Student: What surface of the target does the binder cover?

Tutor: A helical face of GrpE from the Parcubacteria group, largely hydrophobic with some charged and polar side chains. The binder is a 63-residue minibinder that lays two helices against it. All structures and binding effects here are computed rather than measured, and may be mistaken.

Student: These are the sequences, then.

Target: MTPEHQQKDEHQPTEIEKLQKQAEEYLDGWKRAKADYLNQKKEFEKREKEVVQFANAGLIIELIPIYNHLKLALKHKPAHQDTAHWVKGIEHIAQELKTFFSQMGIEEIPTKGQKFNTDQHEAVAHEKREGIEHDVIIEEVEPGYMMLGKTIHPAKVKVAQ

Starting binder: SESDEDKKRQLKMYAKLKEALKKLYPFFMKNNPDNEEEKKKFLSRILRVIPRLERMMSILKKF

What does Y14D/F27I/F63M do to the binder? In its first helix, Tyr14 hydrogen-bonds to target Asn56 and touches Leu59 and Phe100, while Phe27 covers target Trp86, Gly89, Ile90 and Ile93. Terminal Phe63 meets target Glu48, Val51 and Val52.

Tutor: The predicted effect is strongly negative, and no reliable binding arrangement emerges. Losing three aromatic rings probably removes much hydrophobic contact, though no single edit can be blamed.

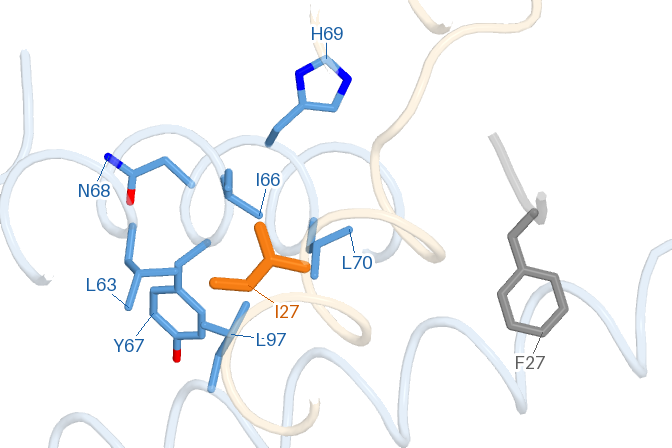
F27I overlaid on the earlier pose with target Ile66, His69 and Leu70, showing the old side chain in gray, the new in orange and target residues in blue. Dashes in these pictures mark polar contacts in a single prediction; the discussion ignores those that don't recur across predictions.

Student: And K7N? Lys7, in the first helix, forms a salt bridge with target Glu48.

Tutor: The predicted effect is neutral. Asn7 hydrogen-bonds to the same glutamate, so the charge seems dispensable.

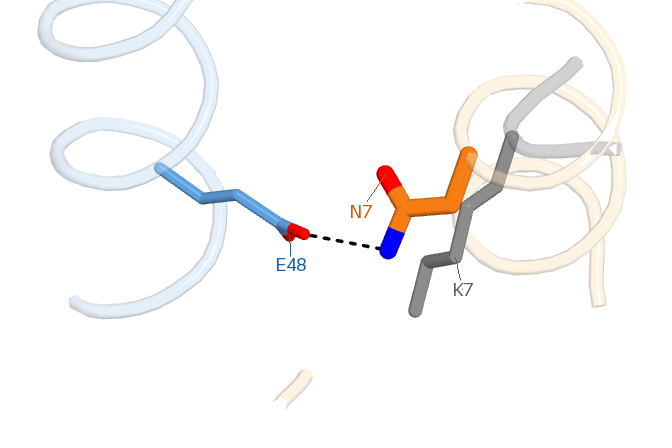
K7N with target Glu48.

Student: Further along, Met13 rests against target Phe100, Gln103 and Met104. What about M13G?

Tutor: The modelled interaction is about as strong as before. Glycine only grazes Phe100 and Gln103, suggesting that the methionine contributes little.

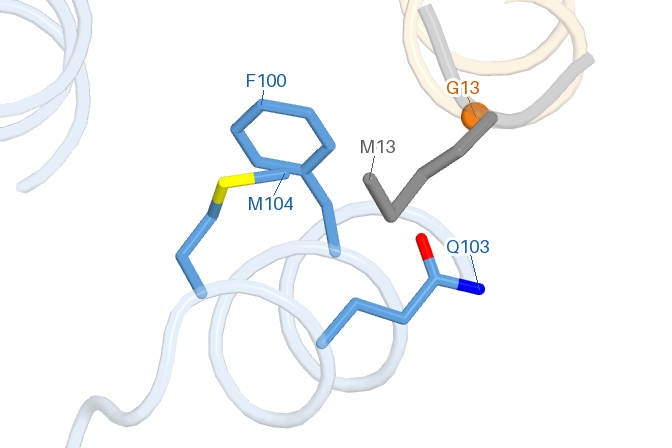
M13G with target Phe100, Gln103 and Met104.

Student: K12E reverses the charge next door, where Lys12 has no lasting target contact.

Tutor: That is computed to be neutral. Glu12 also stays clear of the target, which probably explains the tolerance.

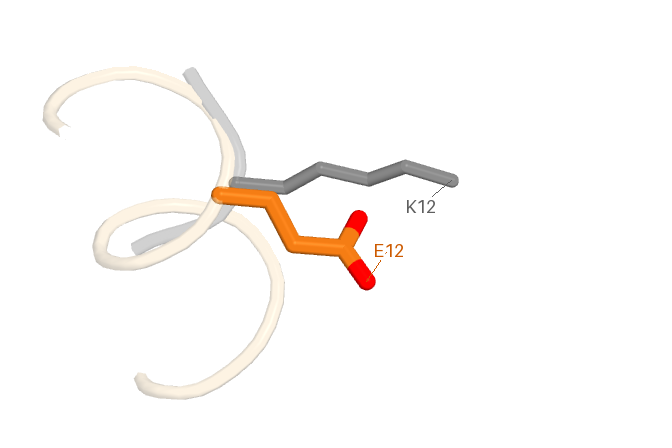
K12E, with no target residue close enough to draw.

Student: How about D6T/F28E/K62A? Phe28, late in the first helix, touches target His69, Leu70 and Ile90. Binder Asp6 and Lys62 have no steady partners.

Tutor: The predicted effect is positive, making this the best design so far, and all three edits carry forward. Glu28 merely brushes His69, while Thr6 and Ala62 make no steady contact. The contacts don't explain the gain, and no edit is isolated.

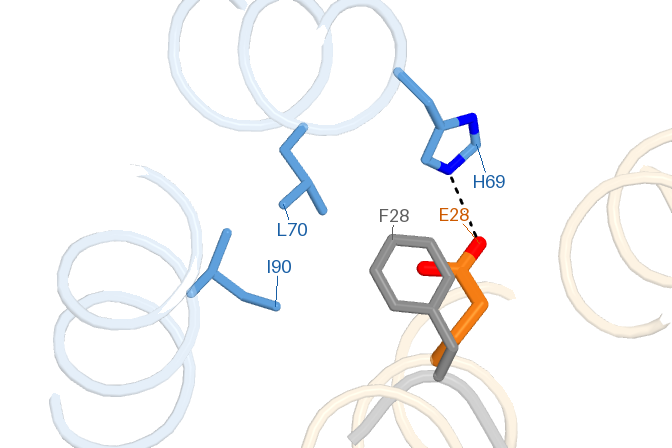
F28E with target His69, Leu70 and Ile90.

Student: On that background, what of L21F/L24R/L60I? In the first helix, Leu21 touches target Ile66, and Leu24 meets Leu70 and Ile93. In the second, Leu60 skims target Val52.

Tutor: The modelled interaction gets much weaker. Phe21 reaches target Leu63, Ile93 and Leu97, Arg24 lies against His92, and Ile60 meets Val52. Putting a charge where leucine covered hydrophobic surface is a plausible cause, as is the bulkier ring.

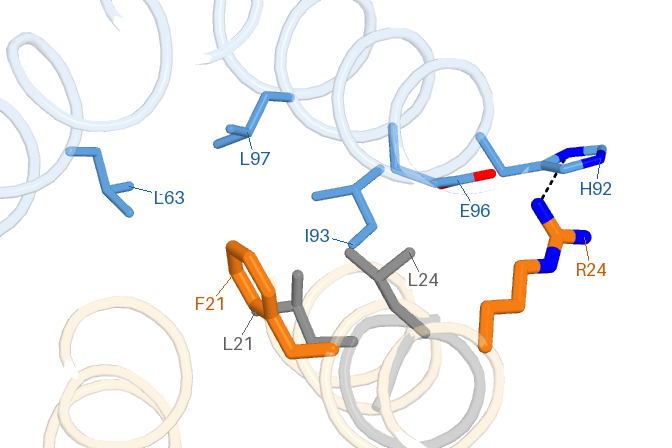
L24R and L21F, old binder overlaid on the new pose, with target Leu63, His92, Ile93 and Leu97.

Student: Leu17, midway along the first helix, sits against target Leu63, Leu97 and Phe100. Does L17I matter?

Tutor: The predicted effect is essentially nil. Ile17 keeps those partners and adds Glu96, so a similarly sized aliphatic residue apparently serves. Leucine stays.

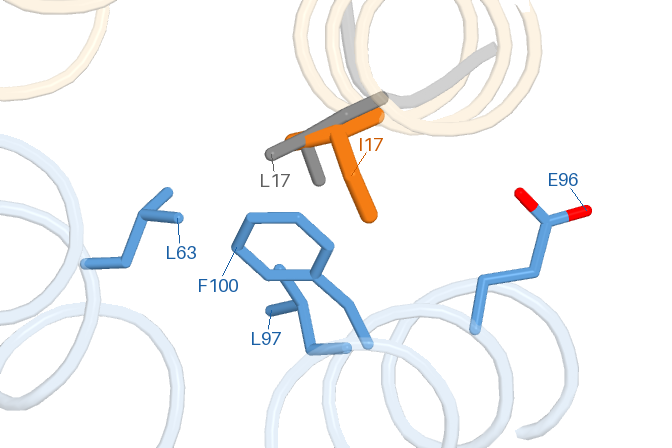
L17I with target Leu63, Glu96, Leu97 and Phe100.

Student: And A20E/K23D/L53Y? Ala20 faces target Ile93 and Glu96, Lys23 grazes Ile93, and Leu53, in the second helix, contacts target Leu59.

Tutor: This is computed to be highly unfavorable, leaving no dependable pose. The new acids may be repelled by Glu96, or tyrosine may crowd Leu59.

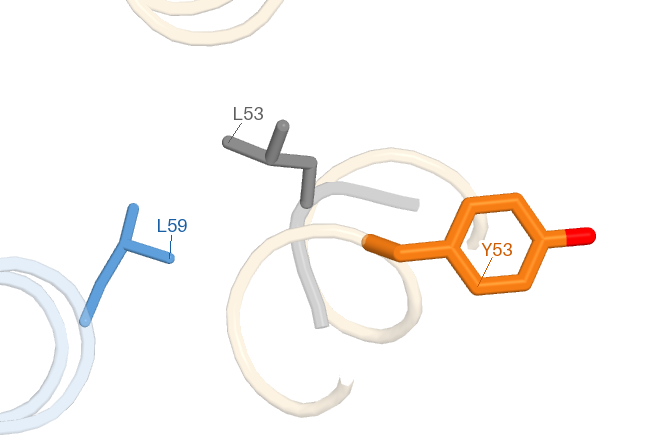
L53Y overlaid on the earlier pose with target Leu59.

Student: Ile46, in the second helix, leans on target Ile66. What happens with I46F?

Tutor: The modelled interaction weakens sharply. Phe46 finds no steady partner, and binder Phe42 loses Ile66 too. The ring probably fits poorly and disturbs its neighbors.

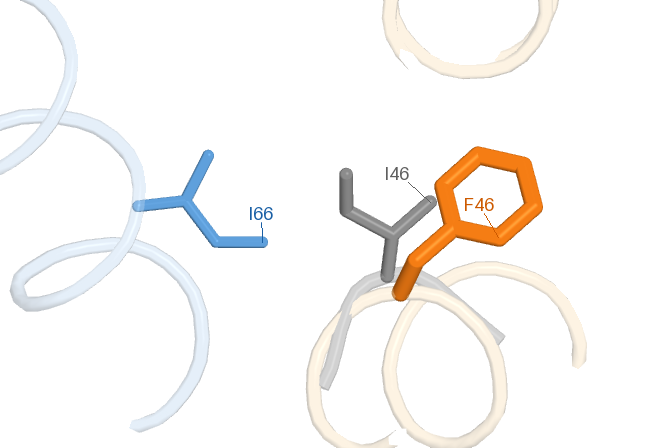
I46F with target Ile66.

Student: What about L17Y, at the leucine facing target Leu63, Leu97 and Phe100?

Tutor: The predicted effect is severely negative, with no trustworthy placement of the binder. Since isoleucine is tolerated, tyrosine is likely too large or too polar for this hydrophobic spot.

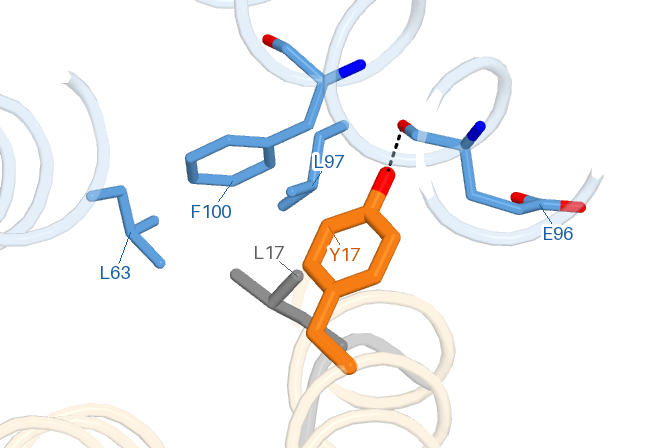
L17Y with target Leu63, Glu96, Leu97 and Phe100.

Student: And L53N, changing only the leucine that touches target Leu59?

Tutor: It is computed to be very unfavorable, and the binding arrangement becomes uncertain. Asparagine is near leucine in size but polar, so hydrophobic character seems to matter here.

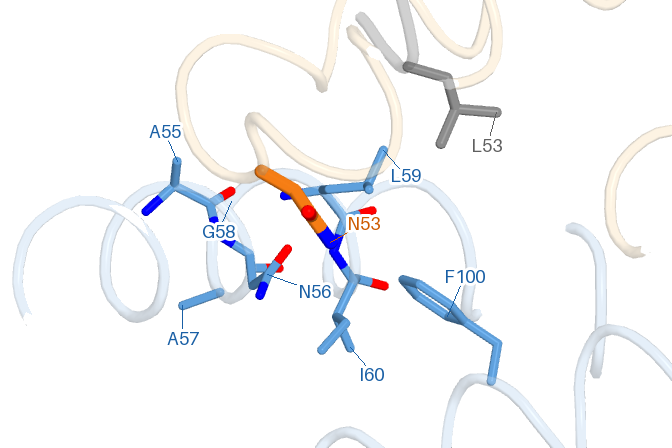
L53N overlaid on the earlier pose with target Asn56, Leu59 and Phe100.

Student: F42N/R45K/I46Y alters the second helix. Phe42 touches target Ile66 and His69, Arg45 lies along Pro65 and Ile66 with a salt bridge to Glu62, and Ile46 meets Ile66.

Tutor: The modelled interaction gets far weaker. Asn42 hydrogen-bonds to His69 but leaves Ile66, Lys45 keeps its packing without the salt bridge, and Tyr46 touches Ile66. Given I46F, the ring at 46 is one suspect.

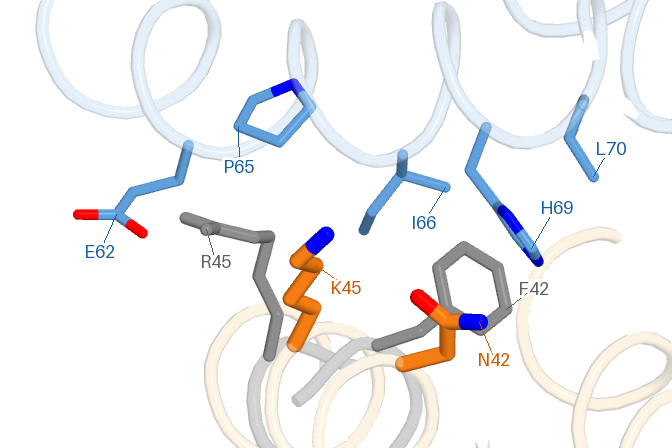
R45K and F42N with target Glu62, Pro65, Ile66 and His69.

Student: How does L17G/I46M/R52P fare? Leu17 meets target Leu63, Leu97 and Phe100, Ile46 meets Ile66, and Arg52, in the second helix, pairs with target Glu62.

Tutor: The predicted effect is strongly negative, without a credible pose. Glycine removes a hydrophobic side chain, while proline gives up the charge and may break the helix, but their shares are unknown.

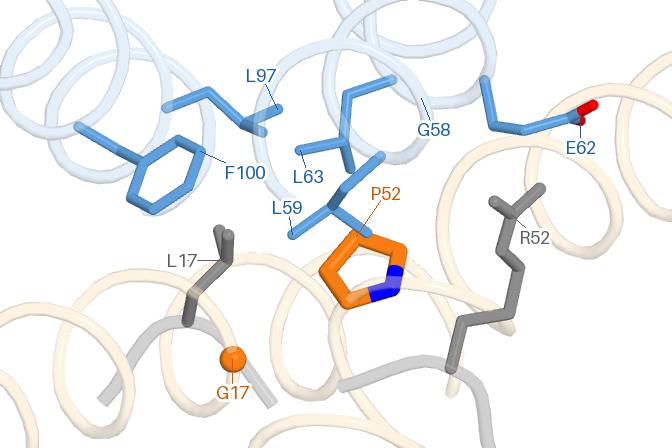
L17G and R52P overlaid on the earlier pose with target Glu62, Leu63, Leu97 and Phe100.

Student: What does M13W do at the methionine beside target Phe100, Gln103 and Met104?

Tutor: That is computed to be unfavorable. Trp13 touches Thr99 and Gln103, losing Phe100 and Met104. As glycine is tolerated, excess bulk is a likelier cause than the lost contacts.

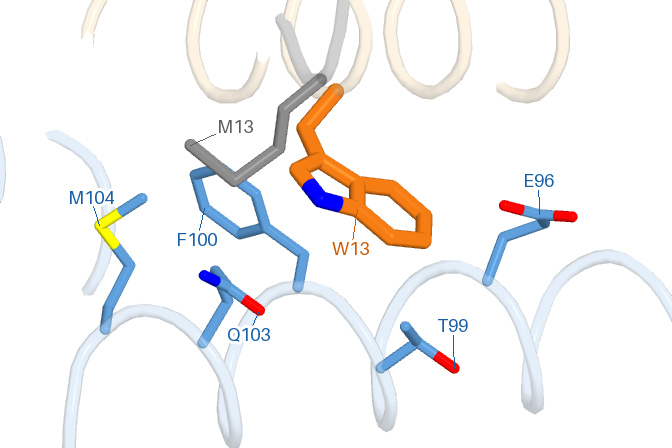
M13W with target Thr99, Phe100, Gln103 and Met104.

Student: And K23R/F42L/M56E? Lys23 skims target Ile93, Phe42 contacts Ile66 and His69, and Met56, in the second helix, touches target Ala55.

Tutor: The modelled interaction gets weaker. Arg23 brushes His92 and Ile93, Leu42 keeps both partners, and Glu56 lies against Leu59. Binder Arg45 also loses its salt bridge to target Glu62. That loss, or an acid beside hydrophobic Leu59, could be responsible.

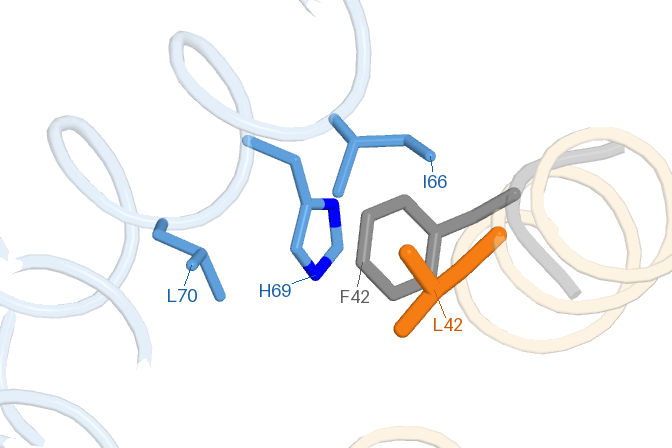
F42L with target Ile66, His69 and Leu70.

Student: Glu2, in the binder's N-terminal loop, has no lasting target contact. What about E2I?

Tutor: The predicted effect is positive, so E2I joins the best design so far. Ile2 settles against target Glu48, which gains hydrogen bonds from binder Ser3 and Thr6. Removing a like charge probably lets this end approach, although Tyr14 and Leu17 give up some hydrophobic contacts.

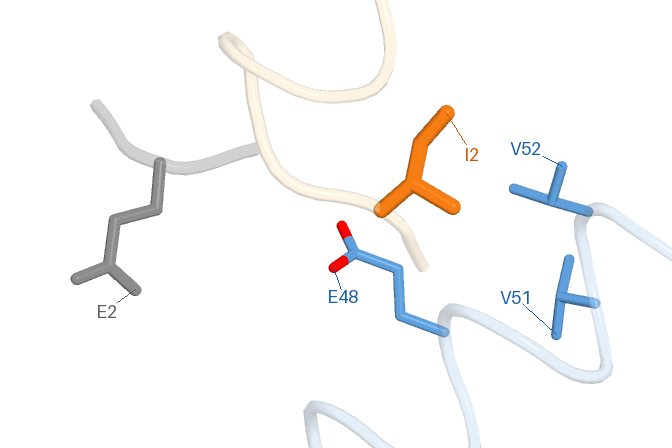
E2I, old binder overlaid on the new pose, with target Glu48, Val51 and Val52.

Student: From there, what of L24F/F42M/L53F? Leu24 touches target Leu70 and Ile93, Phe42 touches Ile66 and His69, and Leu53 touches Leu59.

Tutor: The combination is computed to be unfavorable. Phe24 adds target Ile90, Phe53 adds Leu63, and Met42 keeps its partners, but binder Ile2 and Ser3 lose target Glu48. The larger rings may shift the binder.

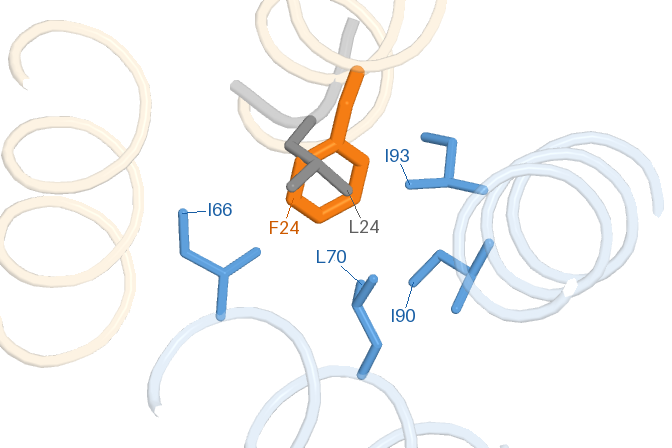
L24F with target Ile66, Leu70, Ile90 and Ile93.

Student: And R52L? Arg52 lies against target Gly58 and forms a salt bridge with Glu62.

Tutor: The modelled interaction gets much weaker. Leu52 still touches Glu62 but cannot pair with its charge. Binder Arg48 takes up a salt bridge there, while Ser3 and Thr6 lose their hydrogen bonds to target Glu48. The pairing from position 52 may help hold the binder in register.

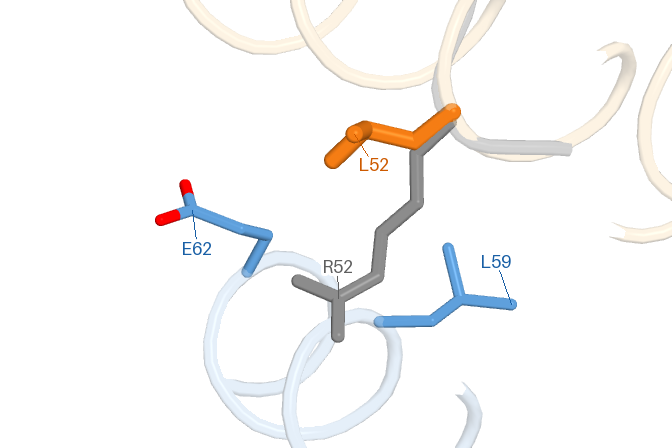
R52L, old binder overlaid on the new pose, with target Leu59 and Glu62.

Student: Which design is best overall?

Tutor: The one carrying E2I/D6T/F28E/K62A. Its modelled interaction is much stronger than the starting binder's, and its interface is confidently predicted.

Final binder: SISDETKKRQLKMYAKLKEALKKLYPFEMKNNPDNEEEKKKFLSRILRVIPRLERMMSILKAF

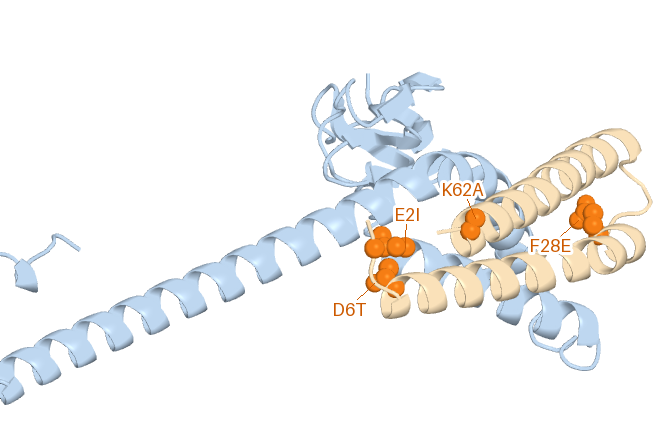
The whole final complex, with the target pale blue, the binder pale orange and side chains that differ from the start as orange spheres.

Student: So what does this target want from a binder?

Tutor: The predictions favor moderately sized aliphatic residues on its hydrophobic face: leucine or isoleucine at binder position 17 near target Phe100, Ile46 against Ile66, and Leu53 against Leu59. They also favor binder Arg52 paired with target Glu62, and isoleucine over glutamate at position 2, with Ser3 and Thr6 hydrogen-bonding to target Glu48.

Binder Tyr14 at target Asn56, Leu24 at Leu70 and Ile93, Phe27 at Trp86, and Phe42 and Arg45 at Ile66 also carry the interface, though they change only in combinations, so their individual worth is uncertain. Positions 7, 12 and 13 allow some latitude. The predictions argue against tryptophan at 13, aromatic rings at 17 or 46, a polar residue at 53, and giving up the charge at 52.